Client: The target is the ketosteroid isomerase like protein from Rubrobacter radiotolerans.

Target sequence: MNRLDLYGGGRMTEESMRPTPRSAIVAWWQAMQEKDVDAIERMTLDDYISSEGPGGRTLGKHEFMEEARLFLGAAEIEDWSVSGLEVRTHGDVAVCSYVWDEQGSQGSEEFDFGGVATDVLVFEGGRWRHQAHHVSTFG

Starting binder: MRRVLSVRTLLRAMEIAKKRNPGNPAFVEMVEYFERKLREAFPGDEDRPLPPDDPELAAIFSFLIRFFFFFLLREAERNGISLDN

Computed backbone of the complex, before any changes:
């Protein structure tokens, strides 16, 4: 627990770390790796959408959560990274663009995937929650 | 030069995947979910060609799970299992 204490004995200008869009992206990937389905549900808004290219498939929150539970039950994400993260904030909305990769196993088979993603986050109730996720995978 | 995927080819790959993971009920549950989705989308049309980037295939599977099955399909071929369209 490391907090910046800019003032001895007095109140700090910022008493807790302000949540950021970056921390929400990192938290989502950590929750996926830890198989924390309840955390993923809390991080996503009720009107969450997930889409994947090519093919244009779009999942609402309920179907996304069902498929996430199935995947996380069957797979181990052993490593992941987010790089090149760009954040554009417009009031309470943040549009995040990044490159991702992940490695792990599913059943007896190993996987190594990478791609690009765009996430839309909404600041609500003191935190950034996920409204949309689009991913395209490198070939 | 590339094999043409079909519903039958994907179902074979899914069966191979389940047989290779007999002690993993979570994996079997996931495979059976997508077997059901595939059969519901293409009833009675198991020889229908499905290119890897087919929009109807993408409408059934999330990208992540689709890549796992294509990876398993390639592994089945490397193990000498015949995969016909």
């Amino acid at each position: 627990m490391n907090r910046l204490d800019l003032y001895g004995g007095g109140r700090m200008t910022e008493e807790s770390m302000r949540p950021t869009p970056r921390s929400a992206i990192v938290a989502w990937w950590q929750a996926m790796q830890e198989k924390d389905v309840d955390a993923i549900e809390r991080m996503t808004l009720d009107d969450y959408i997930s889409s994947e290219g090519p093919g244009g498939r779009t999942l609402g929150k309920h179907e996304f959560m069902e498929e996430a539970r199935l995947f996380l039950g069957a797979a181990e994400i052993e490593d992941w990274s987010v790089s090149g993260l760009e954040v554009r904030t417009h009031g309470d909305v943040a549009v995040c663009s990044y490159v991702w990769d992940e490695q792990g196993s599913q059943g007896s088979e190993e996987f190594d995937f990478g791609g690009v993603a765009t996430d839309v986050l909404v600041f609500e109730g003191g935190r950034w929650r996920h409204q949309a996720h689009h991913v395209s995978t490198f070939g | 030069m590339r094999r043409v995927l079909s519903v039958r080819t994907l179902l074979r790959a899914m069966e191979i995947a389940k047989k290779r993971n007999p002690g993993n009920p979570a994996f079997v549950e996931m495979v059976e979910y997508f077997e059901r989705k595939l059969r519901e989308a293409f009833p009675g049309d198991e020889d229908r060609p499905l290119p890897p980037d087919d929009p109807e295939l993408a409408a059934i599977f999330s990208f992540l799970i689709r890549f796992f099955f294509f990876f398993l399909l390639r592994e089945a071929e490397r193990n000498g299992i015949s995969l016909d369209n």

Consultant: Every structure and binding outcome here is a computed prediction, not an experimental measurement.

Client: The first step is A26→G + L64→R. Binder A26 rests on target G73, and binder L64 on target F71. True or false: predicted binding changes very little.

Consultant: False; it improves, and this becomes the reference, the best design so far, on which further edits build. Binder G26 only grazes the target. R64, in the binder's fourth helix, keeps target F71, adds F113 and forms a salt bridge with E102. A long side chain that lies along aromatic rings and ends at an acid probably explains the gain, though the edits come together.

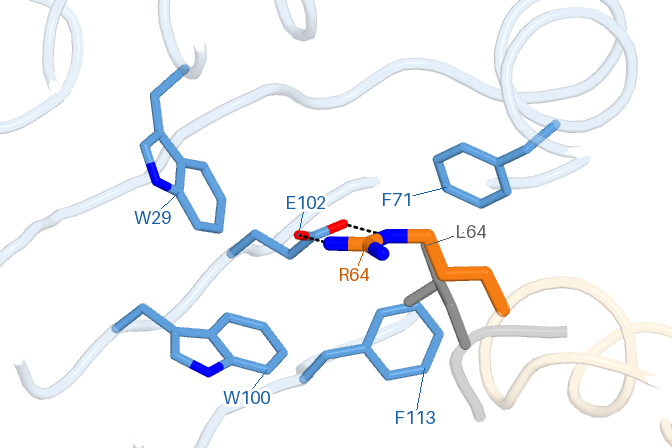
Binder L64→R near target W29, F71, W100, E102 and F113, with the old side chain gray, the new one orange and target residues blue. Throughout, dashed lines are the polar contacts of just the one model drawn; the text counts only contacts that most of the models share.

Client: Binder F68, a turn along that helix, leans on target Q106. Would F68→L disrupt binding?

Consultant: No, it enhances predicted binding and is kept. Leucine only brushes target Q106. A smaller side chain may fit more easily, but the contacts don't explain the gain.

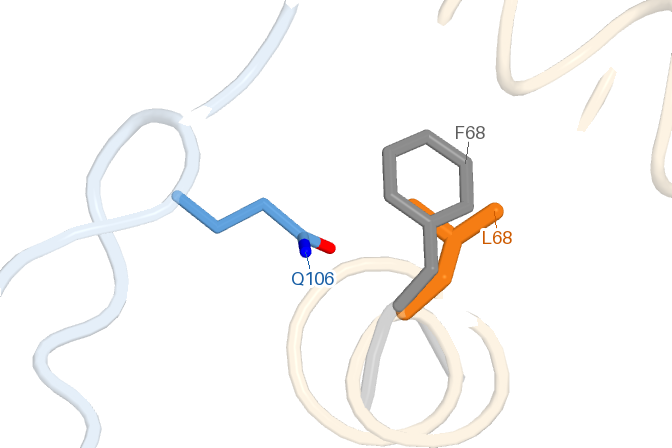
Binder F68→L beside target Q106.

Client: F61, in a binder loop, grazes target E52 and R57. Is the F61→S variant predicted to bind more strongly?

Consultant: No, it appears to bind more weakly, so F61 stays. Serine skims the same residues and target E67, which binder I65 now presses against. The ring may support the loop's shape.

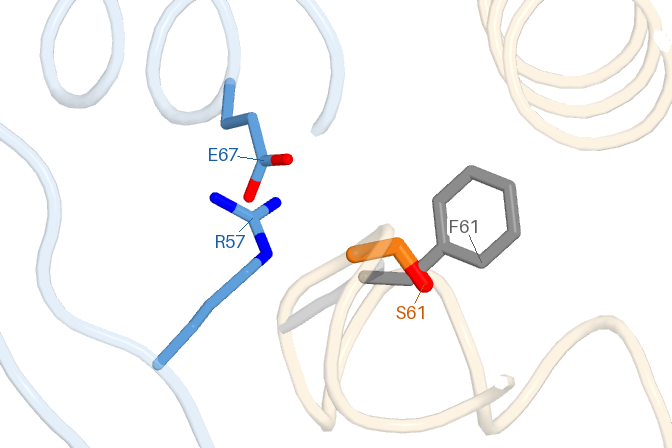
Binder F61→S near target R57 and E67.

Client: Binder R36 has no lasting target contact, while loop residue S62 lightly touches target E52, R57 and E67. I claim R36→A + S62→E beats the reference. Agree or disagree?

Consultant: Disagree; it is predicted to bind far worse, and both edits are dropped. Binder A36 makes no steady contact, while E62 brings a negative charge close to target E52. Repulsion is plausible, though neither edit is tested alone.

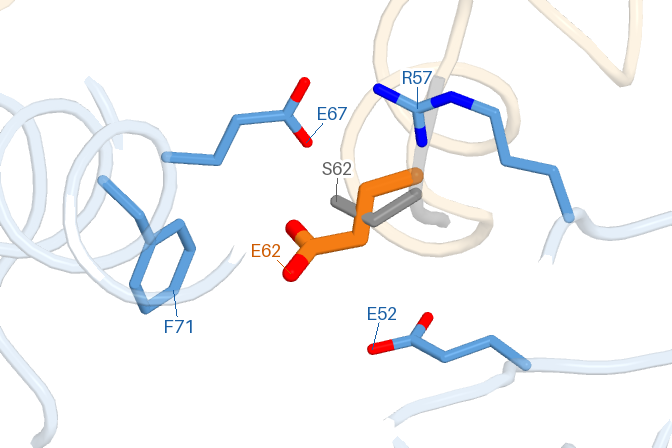
Binder S62→E among target E52, R57, E67 and F71.

Client: The binder's own F71, in the fourth helix, lies against target E109. How should F71→V rank?

Consultant: Above the reference in predicted binding, so it carries forward. Valine meets both target Q106 and E109, and binder I65 settles against target E67. The compact side chain may let the helix sit more snugly.

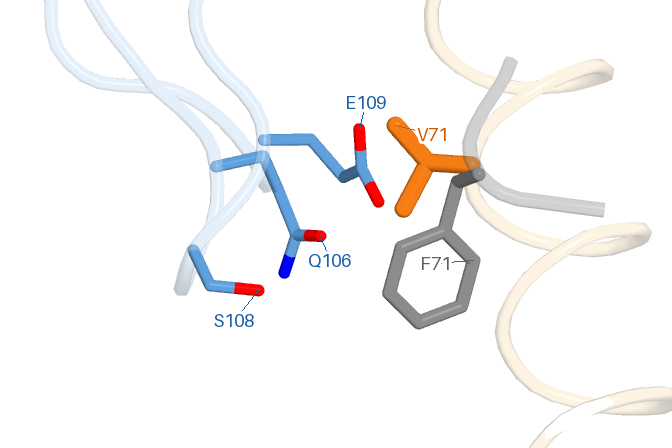
Binder F71→V beside target Q106, S108 and E109.

Client: Further along, binder R74 just reaches target E109. True or false: R74→N changes binding very little.

Consultant: False; predicted binding deteriorates, and R74 stays. Asparagine gains a hydrogen bond to target E109, but that probably cannot replace a positive charge near this acidic loop.

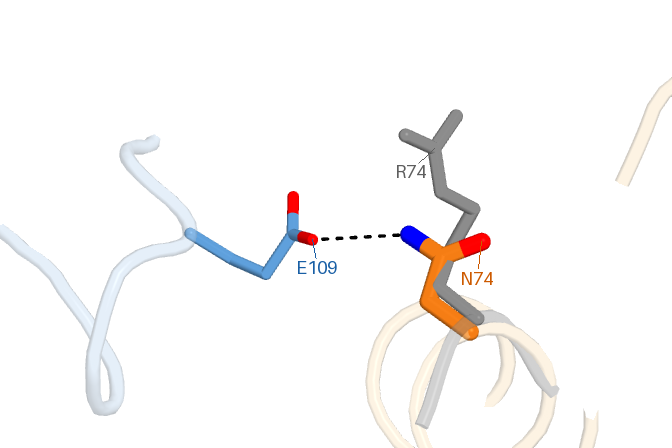
Binder R74→N beside target E109.

Client: Binder I60 and F61 both skim target R57 and E67, and F61 also skims target E52. Would I60→Y + F61→H disrupt binding?

Consultant: Yes, severely in the prediction, so neither is kept. Both new residues remain peripheral. Binder F70 gains target E109, but binder R36, F63 and I65 lose contact with target E66, V135 and E67, respectively. Replacing F61 may again unsettle the loop, though the tyrosine could share the blame.

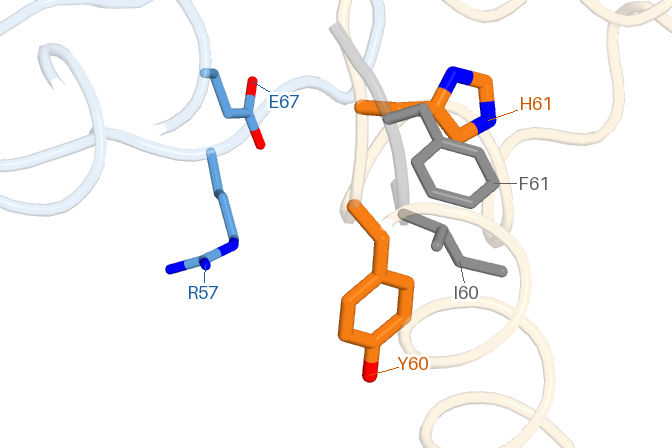
Binder I60→Y + F61→H near target R57 and E67.

Client: Binder A59 brushes target G55 and R57, and binder I65 rests on target E67. Is A59→W + I65→H predicted to bind more strongly?

Consultant: No, it appears to bind far more weakly, and the reference stands. Binder W59 makes a backbone hydrogen bond to target R57, and binder H65 meets target F71. However, the salt bridges from binder R36 to target E66 and binder R66 to target E52 disappear. Accommodating the new rings may cost more than they contribute.

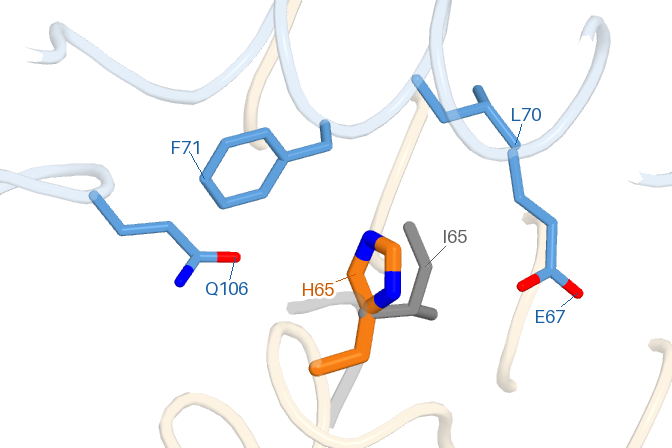
Binder I65→H among target E67, L70, F71 and Q106.

Client: I60, in the binder's third helix, has only glancing contact with target R57 and E67. I claim I60→V makes a better binder. Agree or disagree?

Consultant: Disagree; predicted binding is about equal, so I60 remains. Valine makes a backbone hydrogen bond to target R57, which presumably depends little on the side chain.

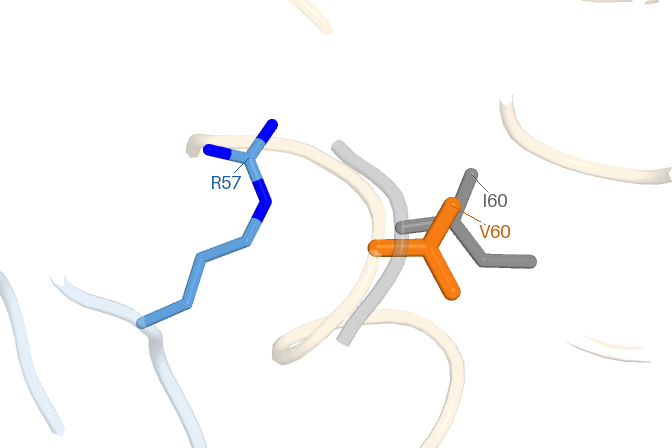
Binder I60→V beside target R57.

Client: Binder S62 hydrogen-bonds to target E67, while binder R64 touches target F71 and F113 and pairs with E102. Where does S62→A + R64→K rank?

Consultant: Far below the reference in predicted binding, so it is discarded. Lysine keeps arginine's partners, but alanine loses the hydrogen bond. The binder shifts, and its F63 leaves target W100 and V135. The serine hydroxyl, arginine's broader charged tip or both may hold the binder in position.

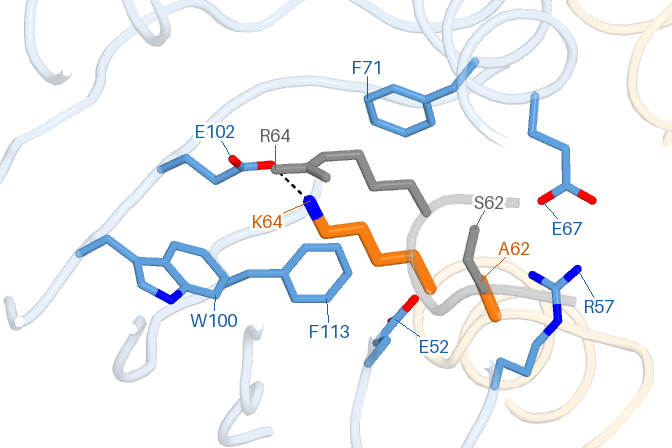
Binder S62→A + R64→K among target E52, R57, E67, F71, W100, E102 and F113.

Client: Take binder R64 alone, with those same partners. True or false: R64→Q changes binding very little.

Consultant: False; predicted binding deteriorates sharply, and R64 stays. Glutamine still lies against target F71 and F113 but lacks the salt bridge to E102, and binder S62 loses its hydrogen bond. Since the original leucine also lacks that bridge, packing without charge seems insufficient here.

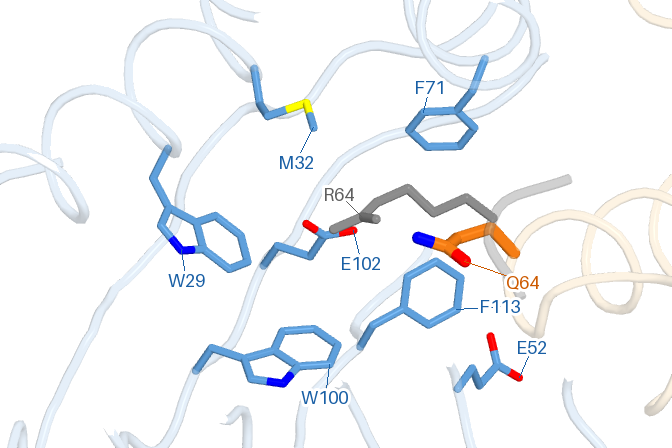
Binder R64→Q among target residues including M32, F71, W100, E102 and F113.

Client: Binder F63 nestles against target W100, F113, V135 and T137, with a backbone hydrogen bond to E52. Binder R66 forms a salt bridge with that same glutamate. Would F63→L + R66→E disrupt binding?

Consultant: Yes, modelled binding suffers greatly, and both edits are dropped. Leucine keeps the backbone bond but trades that largely hydrophobic patch for target E67. Binder E66 loses the bridge and merely grazes target P54. Lost aromatic packing and reversed charge could both contribute.

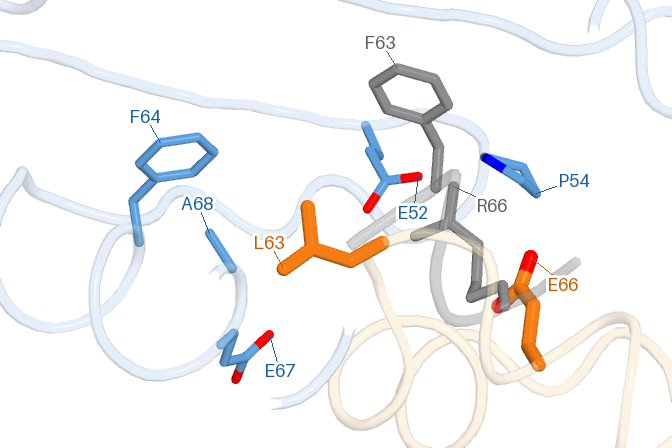
Binder F63→L + R66→E near target E52, P54, F64, E67 and A68, with the old binder laid onto the new pose.

Client: R66→A changes only the binder arginine paired with target E52. Is it predicted to bind more strongly?

Consultant: No, it appears weaker, so R66 stays. Alanine has no lasting target contact, and binder R36, S62 and F63 lose interactions, while N21 and F27 gain some. The bridge likely helps anchor the fourth helix.

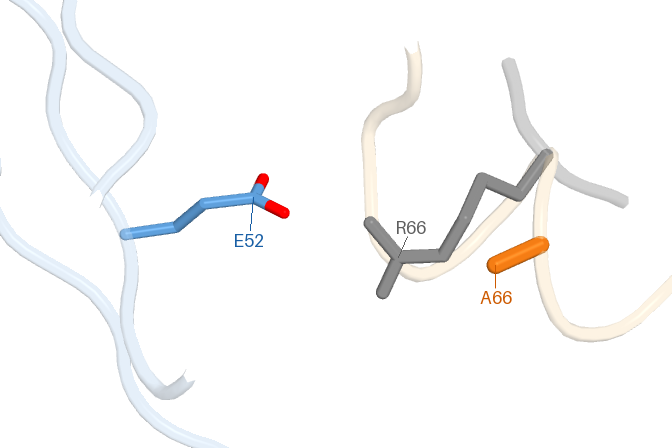
Binder R66→A beside target E52.

Client: A58, in the binder's third helix, sits on target G55. I claim A58→V binds better. Agree or disagree?

Consultant: Disagree; the prediction is about equal, and A58 remains. Valine still sits on target G55, and new contacts elsewhere with target Q106, G107 and S108 bring no clear benefit. Alanine seems sufficient against this stretch of backbone.

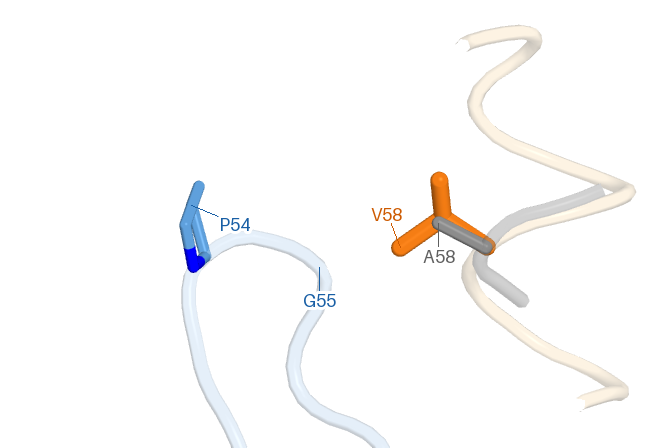
Binder A58→V beside target P54 and G55.

Client: M30, in the binder's second helix, now only brushes target L70 and A74, and binder N79 has no steady contact. How should M30→L + N79→A rank?

Consultant: Above the reference in predicted binding, and both edits carry forward. Leucine fits against target L70 and A74, binder A79 has no lasting contact, and binder L68 gains a backbone hydrogen bond to target Q106. Closer hydrophobic packing is a plausible cause, though alanine may also stabilize its helix.

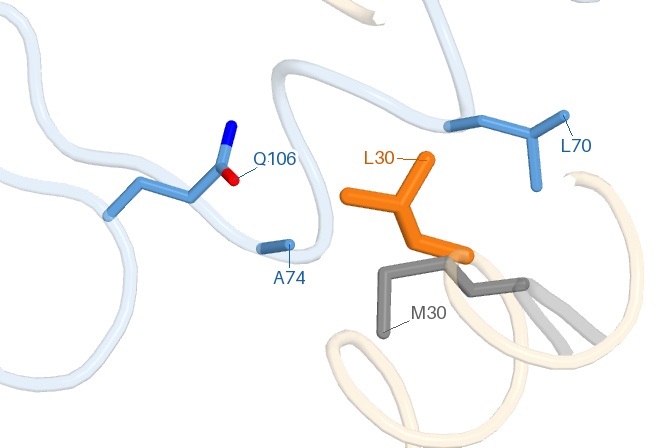
Binder M30→L near target L70, A74 and Q106.

Client: Binder I65 now touches target E67 and F71, while binder E77 has no steady partner. True or false: I65→V + E77→R changes binding very little.

Consultant: False; predicted binding deteriorates, so the reference holds. Valine keeps target E67 but loses F71, and binder R77 finds no partner. Binder L68 gains packing but loses its hydrogen bond, while binder L30 and V71 each give up some contact. Valine may be too short, though the charge reversal could matter too.

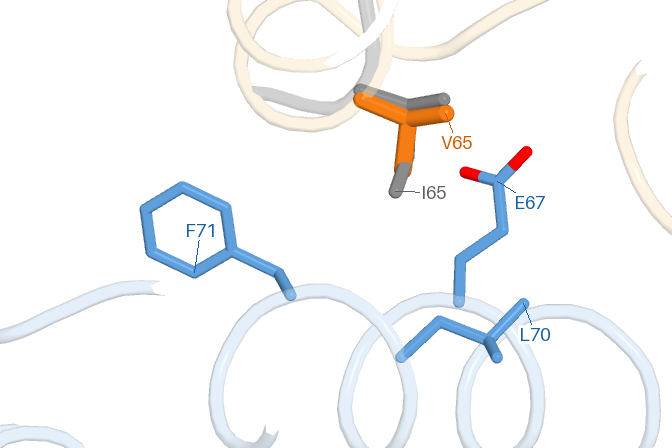
Binder I65→V near target E67, L70 and F71.

Client: Binder F63 lies against target E52, W100, F113, V135 and T137. Would F63→R disrupt binding?

Consultant: Yes, predicted binding weakens, and F63 stays. Arginine forms salt bridges with target E52 and E102 and keeps W100 and F113, but loses V135 and T137. Binder R64 also leaves target F113. New charge pairs apparently cannot replace the ring's fit.

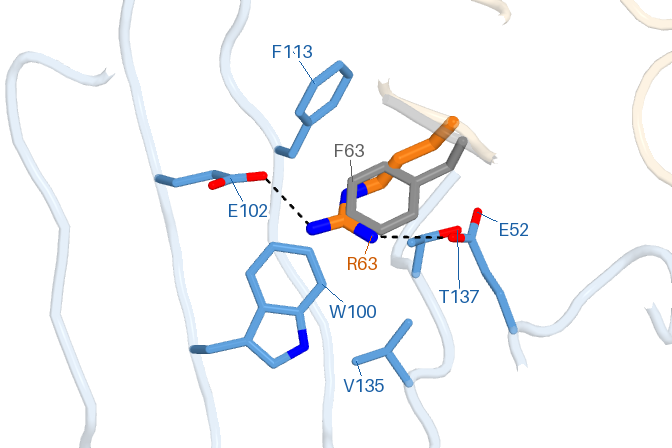
Binder F63→R among target E52, W100, E102, F113, V135 and T137.

Client: Which design is best overall?

Consultant: The one carrying A26→G + M30→L + L64→R + F68→L + F71→V + N79→A. It is predicted to bind far better than the start, with a confidently modelled interface.

Final sequence: MRRVLSVRTLLRAMEIAKKRNPGNPGFVELVEYFERKLREAFPGDEDRPLPPDDPELAAIFSFRIRFLFFVLLREAERAGISLDN

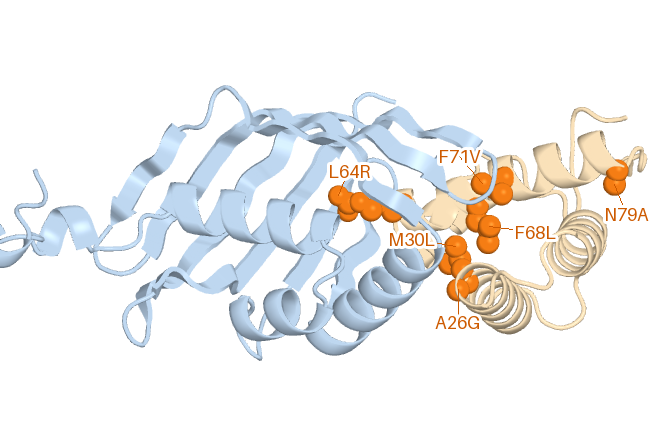
The whole final complex, with the target pale blue, the binder pale orange and side chains that differ from the start as orange spheres.

Client: What does this target want from a binder?

Consultant: The predictions favor a fourth helix combining hydrophobic packing with well-placed positive charges. Binder F63 covers the patch around target W100 and V135, and binder I65 reaches target F71. Binder arginines 64, 66 and 74 pair with target E102, E52 and E109, respectively. Binder F67 and Y33 also pack broadly, though no edit tests them.

Smaller aliphatic side chains are favored at binder 68 and 71, beside target Q106. So is phenylalanine at binder 61 and, on the evidence of paired edits only, leucine at 30 and serine at 62. The predictions argue against neutralizing those arginines, replacing the ring at binder 63 and, less certainly, placing acids near target E52.